Engineer: How does a nanobody grip a surface where acidic side chains, arginines and leucines lie side by side, when covering a charge means stripping away its water?

Analyst: That is the problem at this site on a bacterial enzyme of folate synthesis, 2-amino-4-hydroxy-6-hydroxymethyldihydropteridine diphosphokinase. Every structure and every change in binding discussed here comes from a computer model, with nothing measured.

Engineer: The target sequence is: MTRVWLALGSNLGDRARYLEAAREALPDAGVTVLRASRVAETEPVGIREQPHFLNQVLEVETSLEPRPLLDSLKQIERRLGRTARQRWGPREIDIDILRYDGRIVDEPGLHIPHAELQNRPFLLDLLEDIDSR

The starting nanobody is: QVQLQESGGGLVQAGGSLRLTCALSERTFSIGRMGWFRQPPGKEREFVASLSMVSGRTHYTDSVKGRFTISRDNAENTLYLQMNSLKTEDTAVYYCAAKDFLRGGPSGEYDYWGQGTQVTVSS

Modelled complex:
Amino acid sequence: MTRVWLALGSNLGDRARYLEAAREALPDAGVTVLRASRVAETEPVGIREQPHFLNQVLEVETSLEPRPLLDSLKQIERRLGRTARQRWGPREIDIDILRYDGRIVDEPGLHIPHAELQNRPFLLDLLEDIDSR
Amino acid sequence: QVQLQESGGGLVQAGGSLRLTCALSERTFSIGRMGWFRQPPGKEREFVASLSMVSGRTHYTDSVKGRFTISRDNAENTLYLQMNSLKTEDTAVYYCAAKDFLRGGPSGEYDYWGQGTQVTVSS
């Protein structure tokens, strides 16, 4: 079993319900939730006006390797976010791998630690929130 | 590689004050928490105080609360521990530590450690 940190994000619909649904779906994918941070609301990153995100970091445990884990998380996103991909349709739940133990992975479509950690200070705040003192 | 260097230790009489300084060799965005630990003679290393580099939140062990203050400079390259109303029980080697949230590690464990500075409080 390997310790992994995930980021959940939602900026569409009942955002808190989407975070909850993602947490509830993880066990069926072989991903056990050990701890969850508080939920933080943030402005979207980028140049376009969008609704605010609700964000949460999870500490989880899994026997899945990084690529199979990514694939499973993408399946959860599709199931919860539906296939209506119009820009103004329901927005998806985002589930990102922040860290996978102490490993470094740099493959097409899979970068661990997550490349955006440097650009999103709230993620460090949430990682600190679930860590002990 | 992050390296930590403590200074400011020494001999002081009970009731006195000292300020410990910890120099960071480099500041990276991923250093999310820093702290002070101490190892009294013949005892295990114990937590003293921590400071979030993100939120500024602080935590203190009960025995130092109200007497010790953890802080940092504006450049965030230096961590301080102001120790007031020192007691003989505060005698220990004091260590600066940093948590790198990119390295992954057990919750509550710190990744980088200084060499320590001796504080001796005489009665």
């Amino acid at each position: 079993m390997t310790r992994v940190w995930l980021a959940l994000g939602s900026n569409l619909g009942d955002r808190a319900r989407y975070l909850e649904a993602a947490r509830e779906a993880l066990p069926d994918a072989g991903v056990t939730v050990l701890r969850a941070s508080r939920v933080a609301e943030t402005e979207p990153v980028g140049i376009r006006e969008q609704p605010h995100f609700l964000n949460q970091v999870l500490e989880v445990e899994t026997s899945l390797e990084p690529r199979p884990l990514l694939d499973s998380l993408k399946q959860i996103e599709r199931r919860l976010g539906r296939t209506a991909r119009q820009r103004w349709g329901p927005r998806e739940i985002d589930i990102d791998i922040l860290r996978y133990d102490g490993r470094i992975v740099d493959e097409p479509g899979l970068h661990i630690p997550h490349a955006e950690l440097q650009n999103r200070p709230f993620l460090l705040d949430l990682l600190e929130d679930i860590d002990s003192r | 590689q992050v390296q930590l260097q403590e200074s400011g230790g020494g001999l002081v009489q009970a009731g006195g004050s000292l300020r410990l300084t910890c120099a960071l060799s480099e500041r990276t965005f991923s250093i999310g928490r820093m702290g002070w630990f101490r190892q009294p003679p013949g005892k295990e290393r114990e937590f003293v105080a921590s400071l979030s580099m993100v939120s500024g939140r602080t935590h203190y062990t009960d025995s130092v609360k109200g007497r010790f203050t953890i802080s940092r400079d504006n450049a965030e390259n230096t961590l301080y521990l102001q120790m007031n109303s020192l007691k003989t029980e505060d005698t220990a080697v004091y260590y600066c530590a940093a948590k790198d949230f990119l390295r992954g590690g057990p919750s509550g464990e710190y990744d980088y450690w200084g060499q320590g500075t001796q504080v001796t409080v005489s009665s």

Numbering runs sequentially along each chain, with no antibody scheme, and mutations are always in the binder. The first step spans all three binding loops, the CDRs. What does F29T+S52R+V54H+S107H do?

Analyst: It comes out behind in the prediction. Neither it nor the starting design can be placed reliably on the target, so there are no contacts to explain why. The start remains the parent sequence.

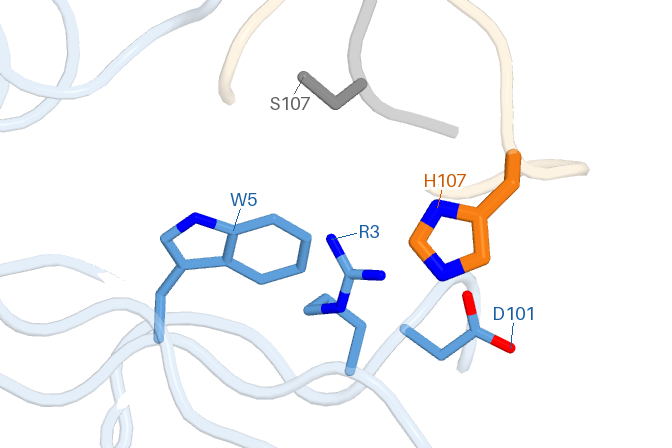
S107H near target R3, W5 and D101, with the old binder laid onto the new pose; in close-ups the old side chain is gray, the new one orange and target residues blue. Only one of the repeated predictions is pictured each time, with dashes for its possible hydrogen bonds; only those that persist from model to model count as bonds in the text.

Engineer: What about S52G alone, in CDR2?

Analyst: That comes out far ahead in the prediction and becomes the parent sequence. The binder now has a defined pose, although G52 only grazes target E128. So little contact hardly explains the gain. Glycine may let the loop bend differently, or make room for its neighbors to reach the target.

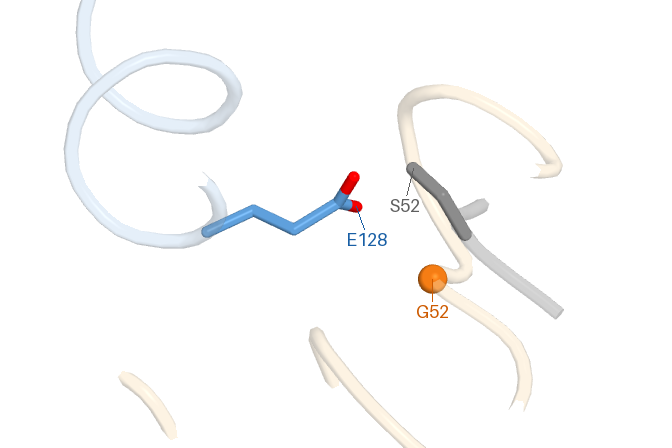
S52G beside target E128.

Engineer: Next, V54T+L102Y+G104R+G108V, the last three in CDR3?

Analyst: The prediction puts it far behind. Binder V54 lies against target L124 and D125, whereas threonine keeps only D125. Binder L102 and G104 both make backbone hydrogen bonds to target R99, and these disappear, with tyrosine also trading target L117 for Q118. Binder S107 loses its hold on target R35 and E59. Larger side chains may be displacing CDR3, but no single mutation can be blamed.

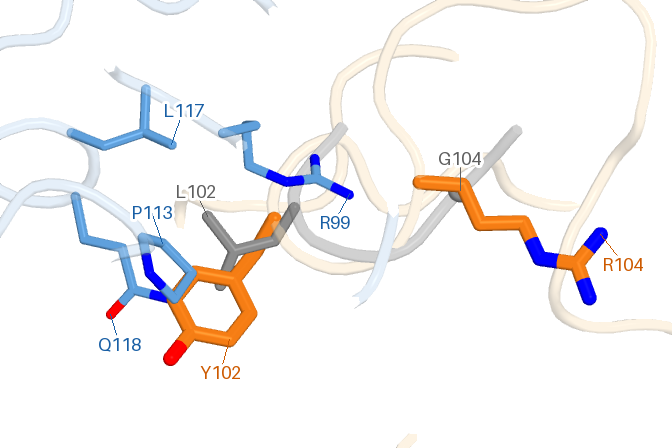
L102Y and G104R with target R99, P113, L117 and Q118.

Engineer: And S50G+V54Q+G104E+G108N?

Analyst: Far behind as well, and the model no longer settles on a pose. In the parent sequence, binder S50 and G108 only skim the target, while V54 and G104 make the firmer contacts just described. Glutamate might seem a good partner for target R99, but the existing bond uses the backbone and could depend on glycine's flexibility.

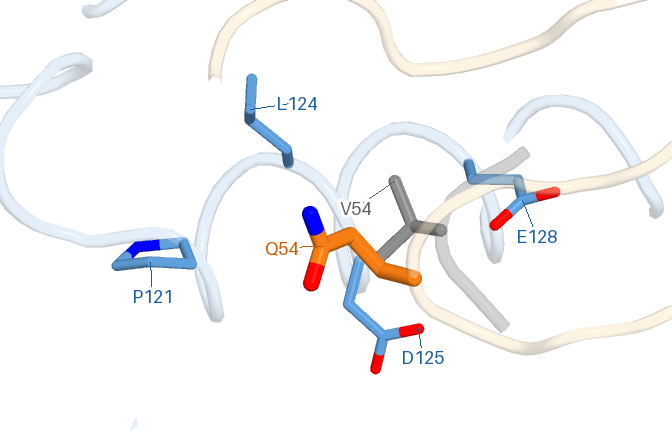
V54Q with target P121, L124, D125 and E128.

Engineer: How does F29L+R33Y+V54F+S107G fare?

Analyst: It falls far behind in the prediction, with no dependable placement. In CDR1 of the parent sequence, F29 rests on target Q118 and L124, and R33 forms a salt bridge with target D131 and hydrogen bonds to the backbone of E128 and D131. Tyrosine cannot supply that charge. This is one plausible cause, though the contacts of binder F29, V54 and S107 are altered too.

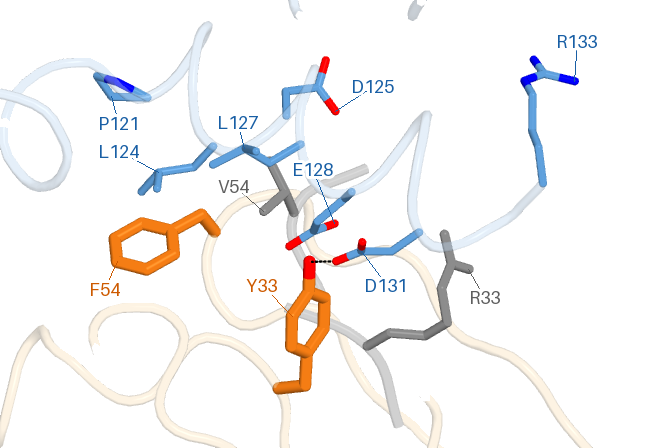
V54F and R33Y with target P121, L124, D125, L127, E128, D131 and R133.

Engineer: What happens with R33G+L102P+G105T?

Analyst: Another large predicted loss, and again the pose is uncertain. Glycine removes the side chain that pairs with target D131. Proline restricts the backbone and lacks an amide hydrogen, which could upset the way binder L102 bonds to target R99. Binder G105 has only a light touch on target W5 and R99 to lose.

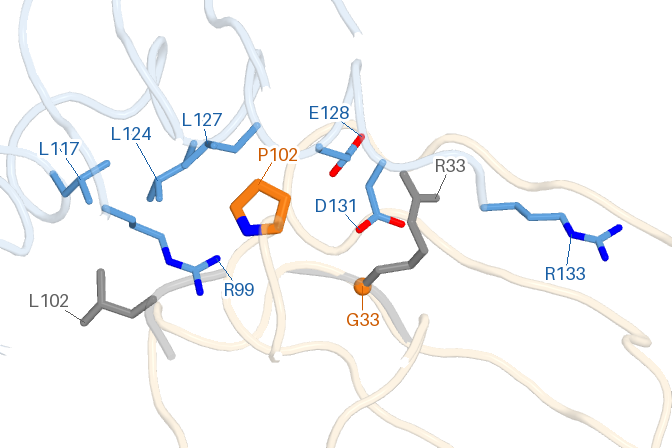
L102P and R33G laid onto the earlier design's pose, with target R99, L117, L124, L127, E128, D131 and R133.

Engineer: Then R33K+R57F+G105D, one mutation in each CDR?

Analyst: This comes out ahead in the prediction and is the new parent sequence. Lysine keeps the salt bridge to target D131, though not arginine's backbone bonds. Binder R57 has salt bridges to target D125 and E128 but sits near the positive R38; phenylalanine gives up both the attraction and the repulsion. Binder D105 lands near target D101, a seemingly unfavorable match. The pose also shifts, and binder F29 gains target N119, R120 and P121. That may outweigh the costs, but the credit belongs to the set.

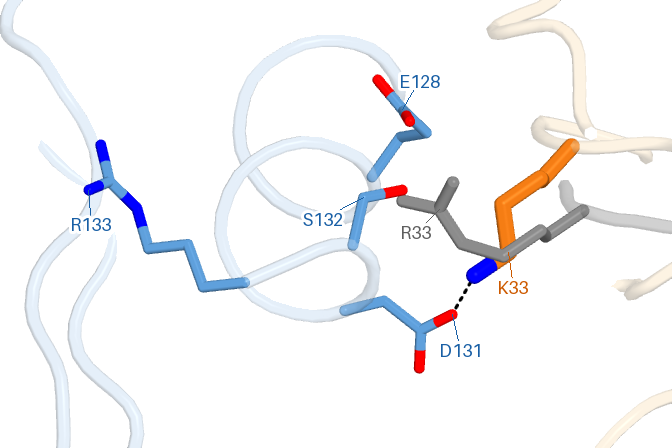
R33K with target E128, D131, S132 and R133.

Engineer: What does S30G+G32L+M53L give?

Analyst: It ends up behind in the prediction. Where binder G32 only brushes target E128, leucine nestles against target L124 and L127, while G30 and L53 make little contact. However, binder F29 loses target N119 and R120, and K33 stops leaning on E128. The new hydrophobic contact seems to come at its neighbors' expense.

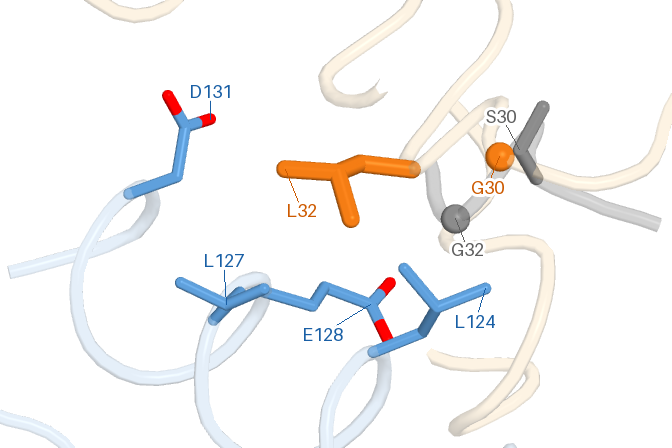
G32L and S30G with target L124, L127, E128 and D131.

Engineer: And G32L by itself?

Analyst: Far behind the parent sequence. Leucine again reaches target L124 and L127, and binder S55 and F101 pick up contacts, but F29 comes away from target N119, R120 and P121. I infer that, in this pose, a bulky residue at 32 competes with the seating of F29. Adding contacts locally need not improve the whole interface.

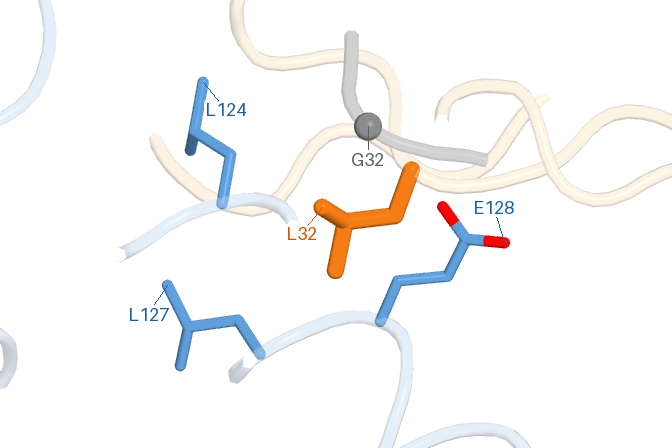
G32L with target L124, L127 and E128.

Engineer: What about F29E alone?

Analyst: Predicted binding drops sharply. The binder's phenylalanine covers target Q118 through P121, plus L124, whereas glutamate merely grazes Q118 and L124. A charged group that favors water is probably a poor substitute for a ring where the pose relies on that packing.

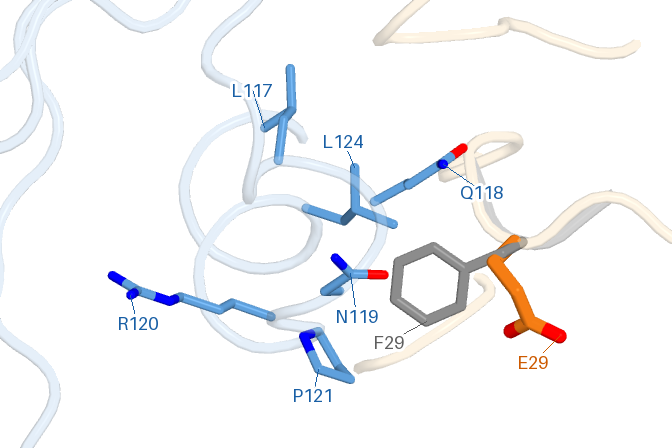
F29E with target L117, Q118, N119, R120, P121 and L124.

Engineer: How about K33Y+S55T+K99R+G108A?

Analyst: The model ranks it far behind and cannot place it with confidence. Binder K33 and K99 both form salt bridges with target D131. This step removes one charge and reshapes the other, a likely cost. Binder S55 and G108 are only in light contact beforehand, though added bulk there could also matter.

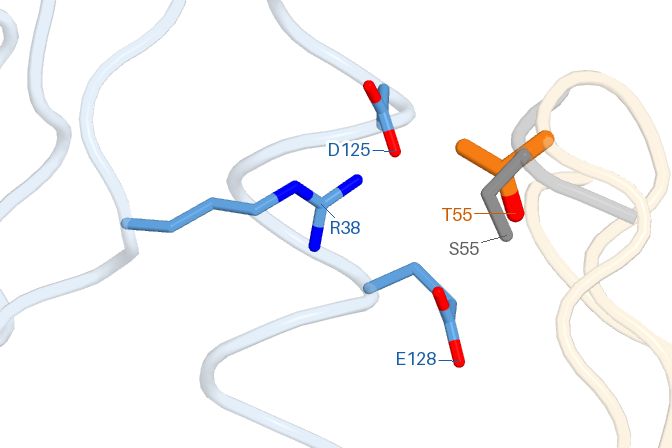
S55T laid onto the earlier design's pose, with target R38, D125 and E128.

Engineer: And G32D+V54I+S55T+S107K?

Analyst: It too trails by a wide margin, without a trustworthy pose. Aspartate at binder position 32 would bring negative charge next to target E128. The other mutations enlarge binder V54, which lies on target P121 and D125, the adjacent S55, and S107, which lies on target W5. Repulsion and crowding are both possible.

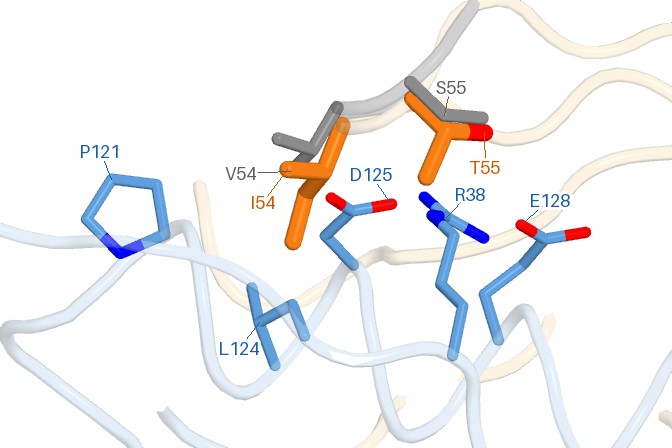
V54I and S55T laid onto the earlier design's pose, with target R38, P121, L124, D125 and E128.

Engineer: What is the result of F29E+G32L+M53L+P106L?

Analyst: It comes out ahead in the prediction and takes over as the parent sequence, even though F29E and G32L each lose heavily alone. The pose shifts. Binder E29 largely lets go, while L32 sits on target L124 and E128, and L53 just reaches E128. Binder L106 keeps proline's contacts with target W5 and R99 but exchanges D101 for L127, a natural partner for leucine. Binder S55 gains a backbone hydrogen bond to target E128, and F57 settles on S132 and R133. Perhaps L32 fits once the pose no longer depends on F29. P106L is never tested alone, so its share is unknown.

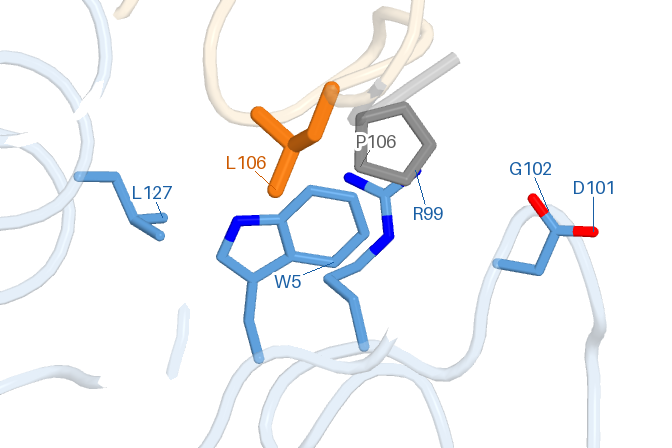
P106L with target W5, R99, D101, G102 and L127.

Engineer: From there, K33L+V54L+S55T?

Analyst: That lands far behind in the prediction, and the pose becomes unreliable. Binder K33 now holds target D131 by both a salt bridge and a bond to its backbone, and leucine's side chain can do neither. The changes to binder V54, on target D125, and S55, hydrogen bonded to E128, may add to the loss.

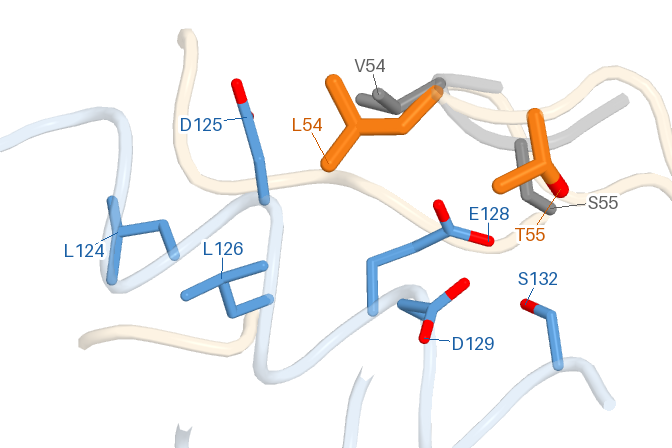
S55T and V54L laid onto the earlier design's pose, with target L124, D125, L126, E128, D129 and S132.

Engineer: What about L53N+L102M+L106V?

Analyst: Far behind, with no clear docking position. In the parent sequence, binder L102 fits against target L117, Q118 and L124, and L106 against W5, R99 and L127. Methionine and valine are still hydrophobic, so shape and reach may matter here. L53N changes only a glancing contact with target E128, but could affect its loop.

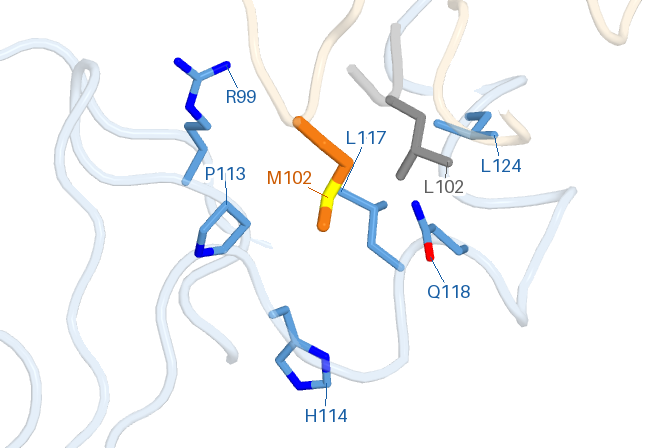
L102M with target R99, P113, H114, L117, Q118 and L124.

Engineer: And D105N on its own?

Analyst: It comes out about level in the prediction, so the parent sequence keeps D105. Aspartate only skims target R99, and asparagine skims R99 and D101, while binder S107 gains contact with target W5. The charge at this peripheral position appears to matter little.

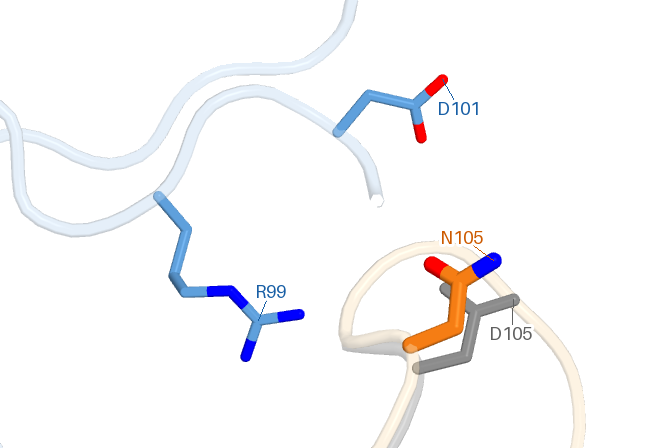
D105N with target R99 and D101.

Engineer: What does S55K do?

Analyst: It leaves the design far behind in the prediction. The binder's serine hydrogen bonds to target E128, and lysine loses those bonds. It forms no salt bridge there, and lies against the positively charged target R38. A small polar residue seems to suit a spot where a long one can reach a like charge.

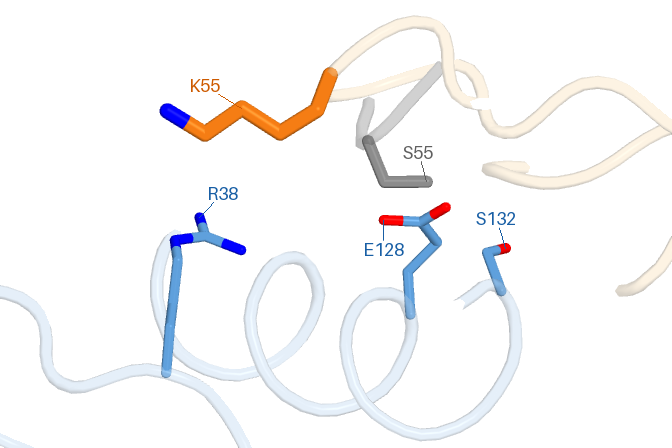
S55K with target R38, E128 and S132.

Engineer: And K33I?

Analyst: This single mutation comes out far behind, and the model loses the pose. Isoleucine cannot replace lysine's salt bridge or hydrogen bond to target D131. It is the cleanest evidence for a positive charge at binder position 33: arginine and lysine support a pose, while every variant with tyrosine, glycine, leucine or isoleucine lacks one.

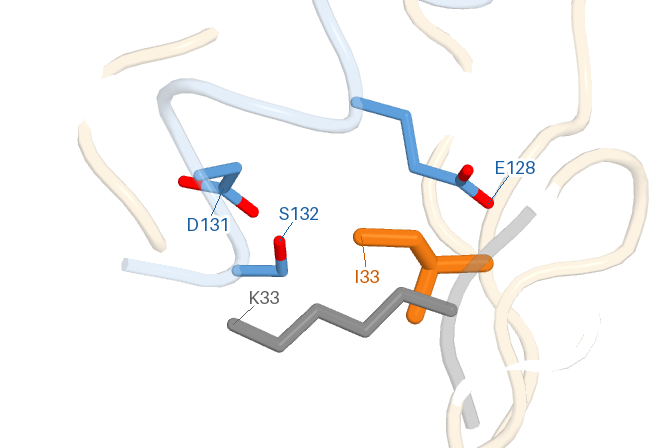
K33I with target E128, D131 and S132.

Engineer: Which design is best overall?

Analyst: The parent sequence carrying F29E+G32L+R33K+S52G+M53L+R57F+G105D+P106L. It is far ahead of the start in the prediction, and its modelled interface is confident.

Its sequence is: QVQLQESGGGLVQAGGSLRLTCALSERTESILKMGWFRQPPGKEREFVASLGLVSGFTHYTDSVKGRFTISRDNAENTLYLQMNSLKTEDTAVYYCAAKDFLRGDLSGEYDYWGQGTQVTVSS

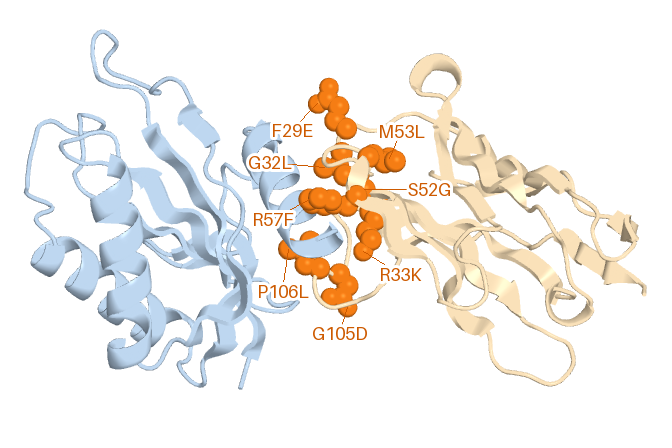
The whole final complex, with the target pale blue, the binder pale orange and side chains that differ from the start as orange spheres.

Engineer: So what does this target want from a binder?

Analyst: The predictions favor positive charge around target D131, supplied by binder K33 and K99. They also favor hydrophobic cover, with binder L32, F101, L102 and L106 spread over target L117, L124, L127 and W5. Small residues suit much of CDR2: glycine at 52, valine against target D125 at 54, and serine bonding to target E128 at 55. Binder F57 packs against target S132 and R133, H59 bonds to their backbone, and G104 bonds through its backbone to target R99.

The predictions argue against an uncharged residue at binder position 33 or lysine at 55. Replacing V54, L102 or G104 also looks risky, though that evidence comes only from combined mutations. Positions 29 and 32 are best judged together with the rest of the pose, since the predicted gain from glutamate and leucine there appears only in company with M53L+P106L.